The target is a bacterial type II toxin-antitoxin system RelE/ParE family toxin.

Target sequence: MQIQFITPASQEFLAAIDFYEAQAPGLGEEFIFDVEGSLKLLADFPNLGSRGPAGTRRIHLHRFPYSLVYRFETDLLWIIAVEHQRRRPGFWMDRV

Starting binder sequence: MDEEAERLLVEAKKAVEKGGRKSKKARRLRREIKEKLKNNPDISPTERRYFRFELLVLFPISS

Folding the sequences together gives this model.
């Protein structure tokens, strides 16, 4: 199993880290831990996420109002978006 | 700023591109970067967080 971020998703990940660190010292690292835990879960259970459009799935982070939008085929799992729950649904659709 | 950790990260990115994430060189470089971050009191929290982010994106299923 391989997990990879597309570039826009990694940029969203970094932006969220910076946003939370600005809220309180150390909160950016807590966000990283939450994403890491979700990636480990997806490595074991890639079909866990709720189905969405264009063959994508999504899972919610444990502690933060974000979801990982991903697509899983064979042995490759692509993280398509690191999505804040208040963003427009499907803002990432041109990435698929 | 830890220049050695930055150089190792650049080398790790090259190693992944050339031989893949599971290559012996890529895995060695990942360990070296983690050790430098873990044991270096001169690395700022901001730098440590940046390197942790970069490592997770480069090796998403490794802690």
């Amino acid at each position: 199993m391989q997990i990879q971020f597309i570039t826009p998703a990694s940029q969203e990940f970094l932006a969220a880290i910076d946003f939370y660190e600005a809220q309180a010292p150390g909160l950016g690292e807590e966000f990283i831990f939450d994403v890491e835990g979700s990636l480990k879960l997806l490595a074991d259970f890639p079909n866990l996420g709720s189905r969405g459009p264009a063959g994508t799935r999504r899972i919610h982070l444990h502690r933060f109002p974000y979801s990982l939008v991903y697509r899983f085929e064979t042995d490759l799992l692509w993280i398509i978006a690191v999505e804040h729950q208040r963003r427009r649904p499907g803002f990432w659709m041109d990435r698929v | 700023m830890d220049e050695e950790a930055e150089r190792l990260l650049v080398e790790a990115k090259k190693a992944v591109e050339k031989g893949g994430r599971k290559s012996k060189k890529a895995r060695r470089l990942r360990r070296e970067i983690k050790e430098k971050l873990k044991n270096n009191p001169d690395i700022s929290p901001t730098e440590r967080r940046y390197f942790r982010f970069e490592l997770l994106v480069l090796f998403p299923i490794s802690s």

Every structure and every effect on binding described here is computed by a prediction model, not measured.

## Step 1: position 21

Q: What happens with asparagine in place of Arg21, in a binder loop?

A: Predicted binding is stronger. Arg21 only grazes the target's Gln2, Ile3 and Gln4, and asparagine just brushes Ile3. Elsewhere, binder Lys22 gains a hydrogen bond to the backbone of target Met1, and binder Arg49 a salt bridge with target Glu29, so the benefit may be indirect. This design becomes the reference, the best so far, on which further edits are made.

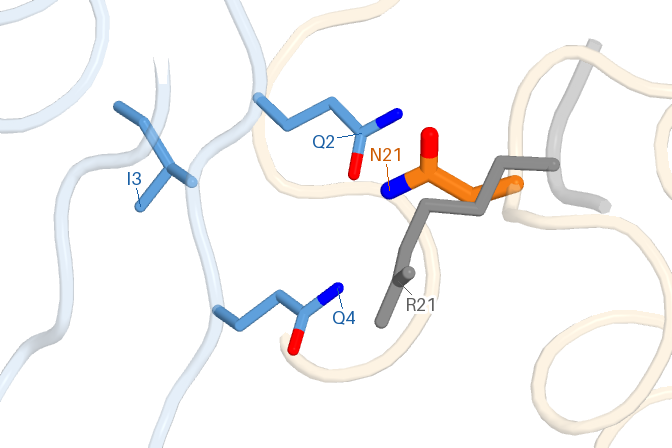
Asparagine in place of binder Arg21 near target Gln2, Ile3 and Gln4, with the old side chain gray, the new one orange and target residues blue. These views use one predicted model apiece and draw its polar contacts as dashes; a bond that most other predictions lack is treated as absent in the text.

## Step 2: position 49

Q: How does asparagine in place of Arg49, in the binder's third helix, fare?

A: It is predicted to strengthen binding. Arginine lies against the target's Ile17, Gly28 and Ile32 and forms salt bridges with Glu21 and Glu29. Asparagine keeps Ile17 and Ile32 and hydrogen-bonds to Glu21. Binder Arg52 shifts its salt bridge from target Glu36 to Glu29 and leaves Ile32, while binder Lys22 loses its new hydrogen bond. A compact polar residue may suit this partly greasy, partly acidic spot better than a long charged one. Asn49 joins the reference.

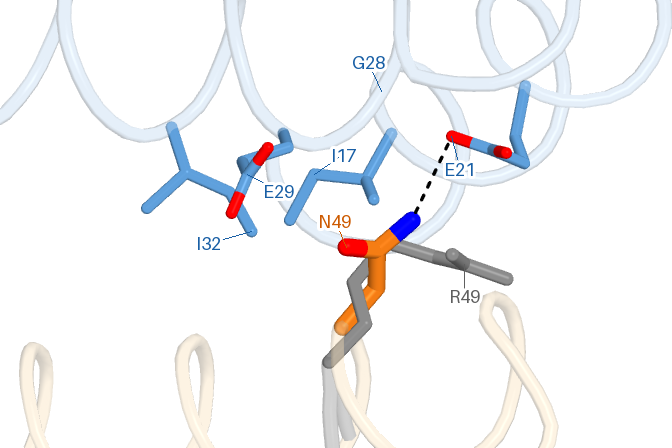
Asparagine in place of binder Arg49, with target Ile17, Glu21, Gly28, Glu29 and Ile32.

## Step 3: position 60

Q: What does tyrosine in place of Pro60, in the binder's tail loop, do?

A: The result is a large predicted loss. Proline rests on the target's Ile3, whereas tyrosine meets Leu39, and binder Ile61 loses target Met1 and Ala43. Proline's ring restricts the backbone, which may be what positions its neighbor. Pro60 stays.

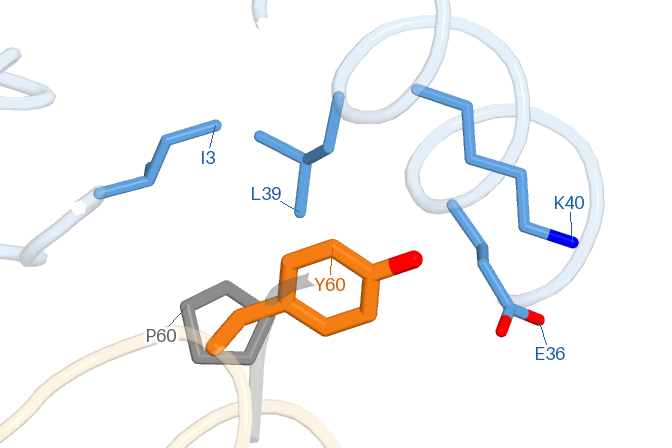
Tyrosine in place of binder Pro60, with target Ile3, Glu36, Leu39 and Lys40.

## Step 4: positions 56 and 61

Q: What about methionine in place of both Leu56, in the binder's third helix, and Ile61, in its tail?

A: The pair is predicted to weaken binding greatly. Met56 keeps the target's Phe13 and Glu36 but loses Leu39, while Met61 keeps Ile3 and Ala43 but loses the target's Met1. Binder Val57 also leaves target Phe5. Flexible methionines may fill this hydrophobic surface less snugly than branched side chains, though neither edit can be blamed alone. Both are dropped.

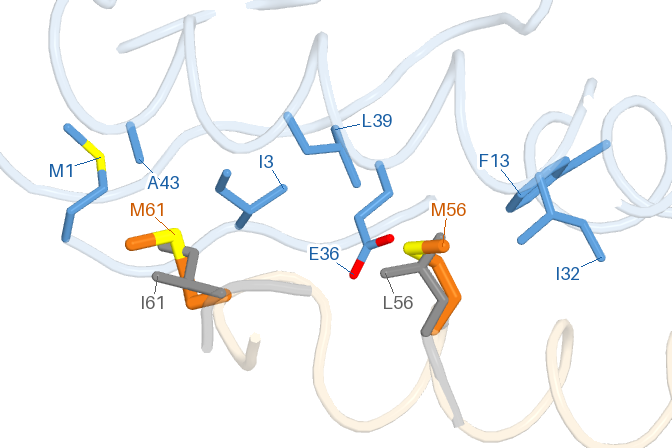
Methionine in place of binder Leu56 and Ile61, with target Met1, Ile3, Phe13, Glu36, Leu39 and Ala43.

## Step 5: position 53

Q: What follows from tryptophan in place of Phe53, in the binder's third helix?

A: By the model, this design is far less likely to bind. Phenylalanine nestles against Ser10, Phe13, Leu14 and Ile17 on a target helix, but with tryptophan the model cannot place the binder reliably. The larger double ring probably does not fit a site that matches phenylalanine closely. The reference keeps Phe53.

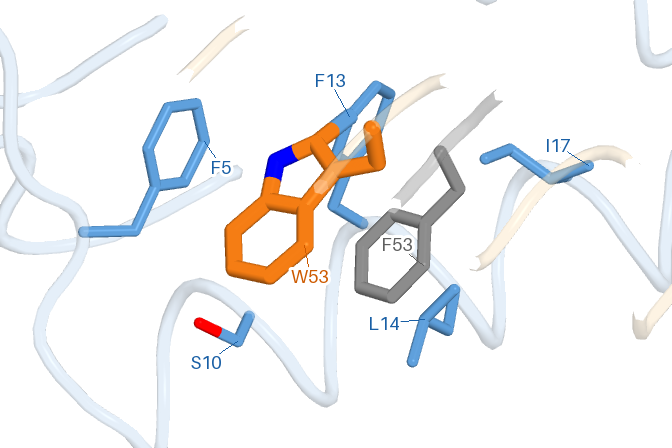
Tryptophan in place of binder Phe53, with target Phe5, Ser10, Phe13, Leu14 and Ile17.

## Step 6: positions 56 and 57

Q: How do methionine in place of Leu56 and phenylalanine in place of Val57 work together in the binder's third helix?

A: They are predicted to be damaging. Met56 again lacks target Leu39, while Phe57 reaches beyond valine's partner, target Phe5, to Ser10 and Phe13. The binder's tail rearranges: Pro60 leaves target Ile3, and Ile61 trades its packing against Met1 and Ile3 for Glu36, Leu39 and a backbone hydrogen bond with Ile3. The new contacts apparently do not repay those lost. Neither edit is kept.

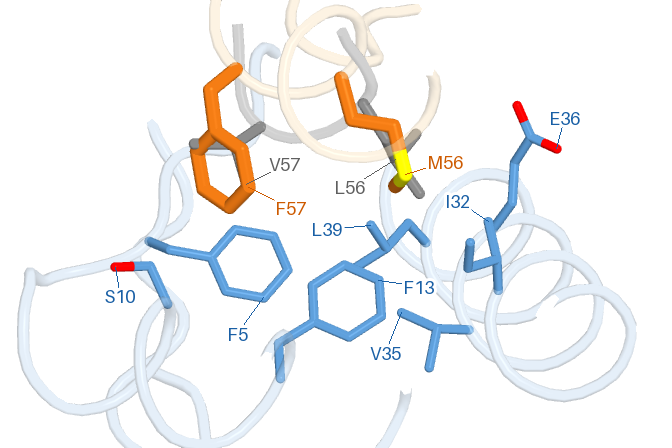
Methionine in place of binder Leu56 and phenylalanine in place of Val57, with target Phe5, Ser10, Phe13, Glu36 and Leu39.

## Step 7: positions 52 and 61

Q: What comes of leucine in place of both Arg52, in the binder's third helix, and Ile61, in its tail?

A: The combination is predicted to be advantageous. Leu52 still touches target Glu29 but cannot form arginine's salt bridge, which binder Arg48 takes over. Leu61 retains the target's Met1, Ile3 and Ala43 and adds Lys40, and binder Pro45 now meets target Glu21. Closer tail packing and the relocated charge pair could each help, so the credit cannot be divided. Both leucines enter the reference.

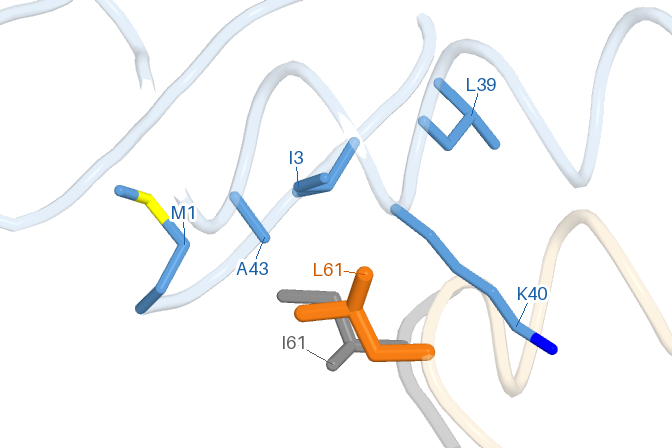
Leucine in place of binder Ile61, with target Met1, Ile3, Leu39, Lys40 and Ala43.

## Step 8: positions 45 and 52

Q: What happens with glutamate in place of Pro45 and methionine in place of Leu52, both in the binder's third helix?

A: Predicted binding is much weaker. In the reference, Pro45 touches target Glu21 and Leu52 touches Glu29, but the variant has no dependable docked position. Repulsion between the new glutamate and this acidic patch is a plausible cause, although methionine may contribute. The reference is unchanged.

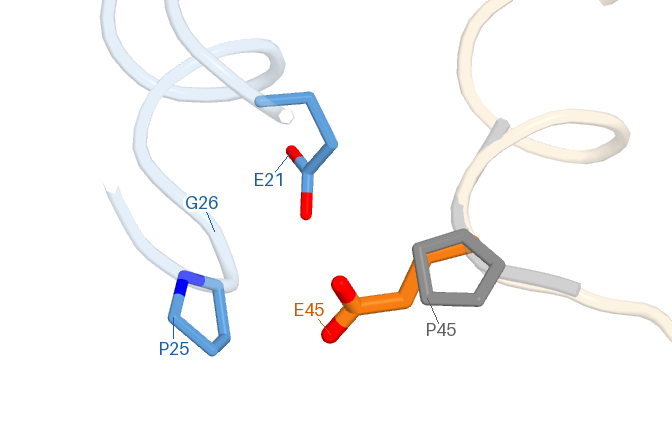
Glutamate in place of binder Pro45, laid onto the earlier design's pose, with target Glu21, Pro25 and Gly26.

## Step 9: positions 52 and 56

Q: How does the binder fare with tyrosine in place of Leu52 and alanine in place of Leu56?

A: These edits are predicted to be severely damaging. The leucines cover the target's Glu29, Phe13, Glu36 and Leu39, and without them the binding arrangement is uncertain. Alanine may leave a hollow beside Phe13 and Leu39, tyrosine may crowd Glu29, or both. The leucines remain.

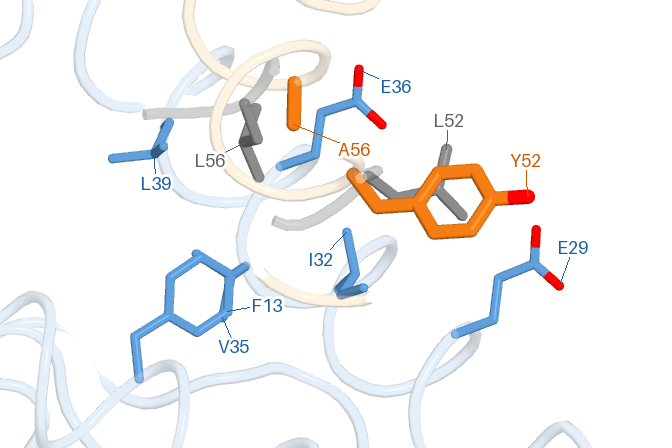
Tyrosine in place of binder Leu52 and alanine in place of Leu56, with target Phe13, Glu29, Glu36 and Leu39.

## Step 10: position 61

Q: What does tryptophan in place of Leu61 do in the binder's tail?

A: It brings a large predicted loss. Leucine sits among the target's Met1, Ile3, Lys40 and Ala43, while tryptophan makes no lasting contact with the target. Its broad, rigid ring is probably too big for this niche, so being hydrophobic seems insufficient. Leu61 stays.

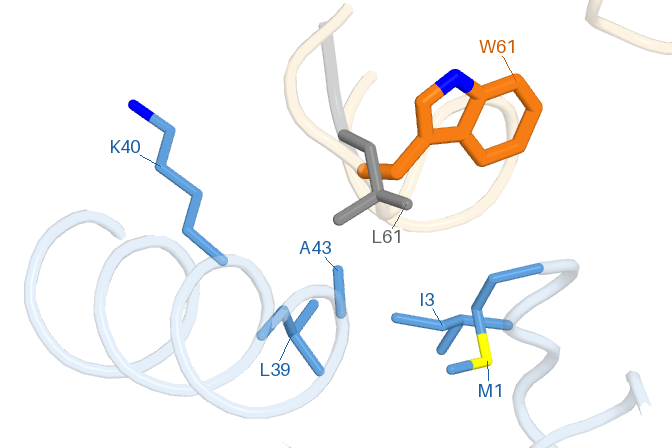
Tryptophan in place of binder Leu61, with target Met1, Ile3, Leu39, Lys40 and Ala43.

## Step 11: positions 21 and 22

Q: What about phenylalanine in place of Asn21 and arginine in place of Lys22, in a binder loop?

A: The model finds this design less likely to bind. Asn21 skims target Gln2, and phenylalanine skims Gln2 and Met1. Arginine, like lysine, only brushes Met1. Such faint contacts do not explain the result. Both edits are set aside.

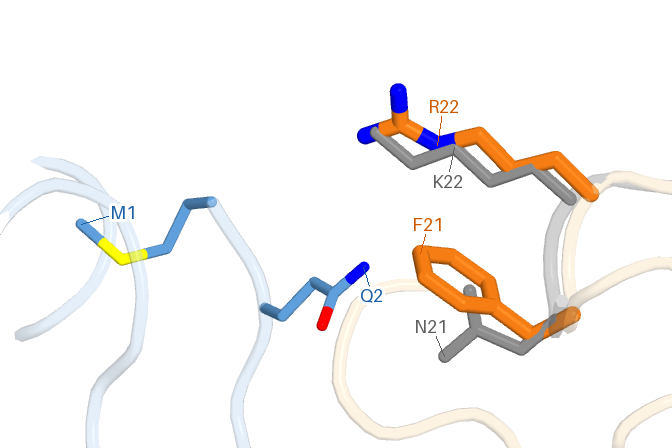
Phenylalanine in place of binder Asn21 and arginine in place of Lys22, with target Met1 and Gln2.

## Step 12: position 48

Q: What is the effect of glutamine in place of Arg48, in the binder's third helix?

A: It is predicted to weaken binding. Arginine forms a salt bridge with target Glu29, which neutral glutamine hardly reaches. Binder Leu61 also loses target Lys40. The missing positive charge is the likely cause, and the reference retains Arg48.

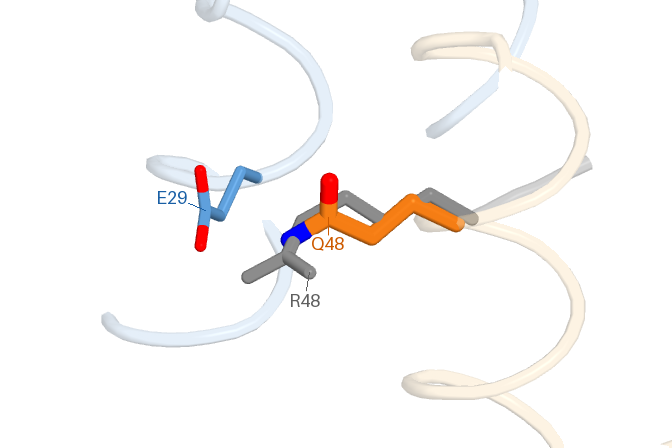
Glutamine in place of binder Arg48, with target Glu29.

## Step 13: position 60

Q: How does asparagine in place of the binder's Pro60 fare?

A: Predicted binding is far weaker. Asparagine keeps proline's contact with target Ile3, but binder Leu61 slips from target Met1 and Ala43 to Leu39. Binder Leu56 gains target Phe5. Tyrosine at position 60 costs the same Met1 and Ala43 contacts, which suggests that proline matters for shaping the tail. Pro60 is retained.

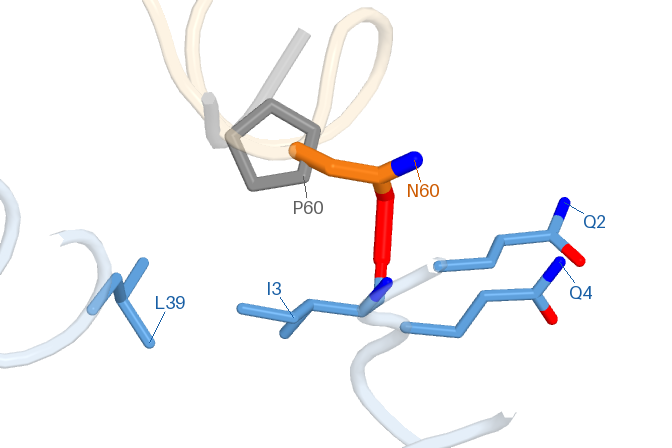
Asparagine in place of binder Pro60, with target Gln2, Ile3, Gln4 and Leu39.

## Step 14: positions 21 and 49

Q: What follows from serine in place of the binder's Asn21 and tryptophan in place of its Asn49?

A: Together they are predicted to be highly damaging. Asn21 only skims target Gln2, whereas Asn49 contacts Ile17 and Ile32 and hydrogen-bonds to Glu21. The variant cannot be docked with any certainty. A bulky ring at the more engaged position is the likelier problem, but serine is not tested alone. Both asparagines stay.

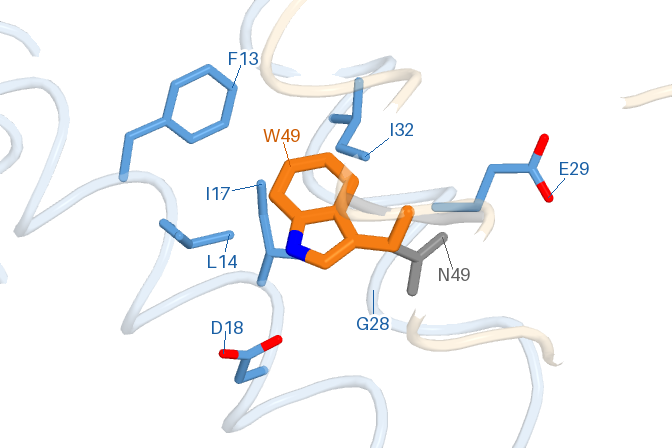
Tryptophan in place of binder Asn49, laid onto the earlier design's pose, with target Phe13, Ile17, Gly28, Glu29 and Ile32.

## Step 15: position 48

Q: What does lysine in place of the binder's Arg48 do?

A: It is predicted to be tolerated, with binding about unchanged. Lysine preserves the salt bridge with target Glu29. Binder Leu61 loses target Lys40, as it does with glutamine here, so the charge seems to matter more than that distant contact. With no clear gain, the reference keeps arginine.

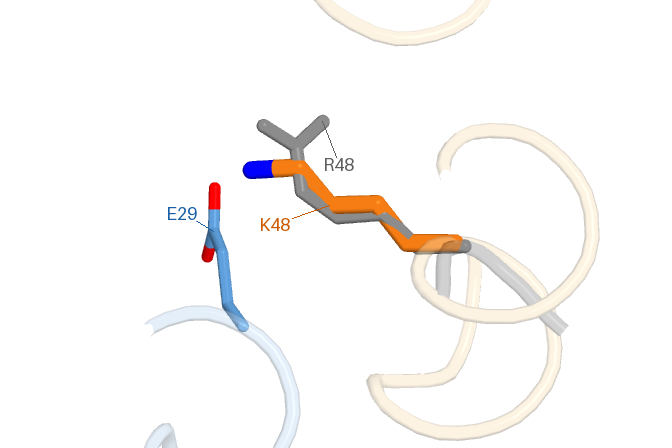
Lysine in place of binder Arg48, with target Glu29.

## Step 16: position 53

Q: What happens with leucine in place of the binder's Phe53?

A: The outcome is a large predicted loss. Leucine still touches the target's Phe13, Leu14 and Ile17 but no longer reaches Ser10, and it lacks a flat aromatic face. Since tryptophan also fares badly, the site appears to select for phenylalanine's size and shape. Phe53 remains.

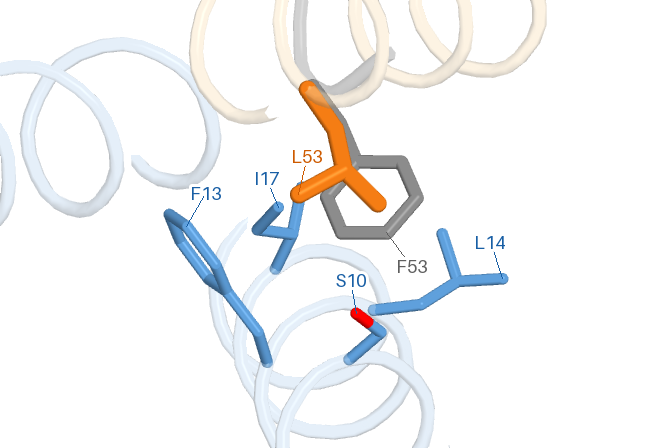
Leucine in place of binder Phe53, with target Ser10, Phe13, Leu14 and Ile17.

## Step 17: positions 45 and 52

Q: How does the binder fare with glutamine in place of Pro45 and isoleucine in place of Leu52?

A: Predicted binding is about the same. Gln45 keeps target Glu21, adds Gly26 and hydrogen-bonds to Glu29. Ile52 keeps Glu29 and adds Ile32, and binder Asn49 also touches Glu29. These extra contacts bring no evident benefit. Tolerance of neutral glutamine fits, without proving, charge repulsion in step 8. The reference stands.

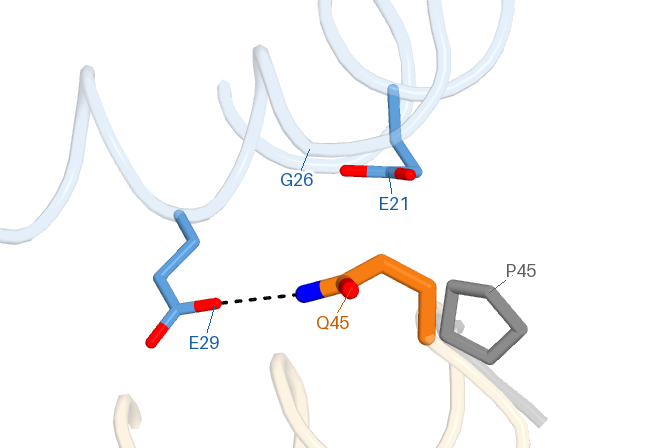
Glutamine in place of binder Pro45, with target Glu21, Gly26 and Glu29.

## What the target wants

The best design comes from step 7 and carries Asn21, Asn49, Leu52 and Leu61. Its predicted binding is far stronger than the starting binder's, and its interface is modelled with confidence.

Final binder sequence: MDEEAERLLVEAKKAVEKGGNKSKKARRLRREIKEKLKNNPDISPTERNYFLFELLVLFPLSS

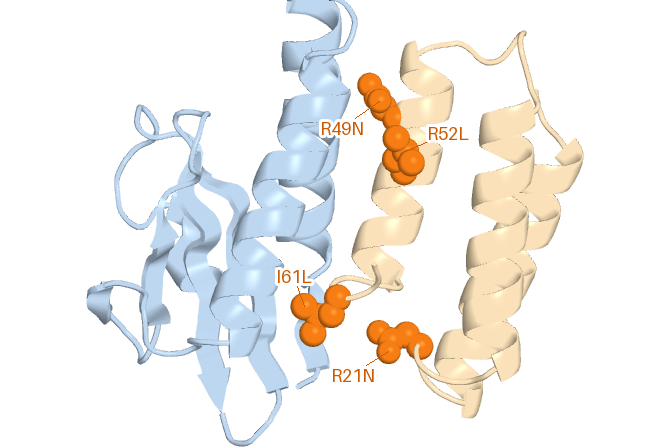
The whole final complex, with the target pale blue, the binder pale orange and side chains that differ from the start as orange spheres.

The predictions favor closely fitted hydrophobic residues on the binder's third helix and tail: Phe53 against target Ser10, Phe13, Leu14 and Ile17, Leu56 against Phe13 and Leu39, and Val57 against Phe5. Binder Pro60 appears to position Leu61 among target Met1, Ile3, Lys40 and Ala43.

Facing the target's Glu21 and Glu29, they favor arginine or lysine at binder position 48, compact polar asparagine at 49, a neutral residue at 45 and a branched aliphatic one at 52. At peripheral position 21, asparagine is preferred to arginine.

The predictions argue against replacing Phe53 or Pro60, removing the charge at 48, or putting tryptophan at 61. Glutamate at 45, tryptophan at 49, methionine or alanine at 56 and phenylalanine at 57 also look unfavorable, though each appears only alongside another edit.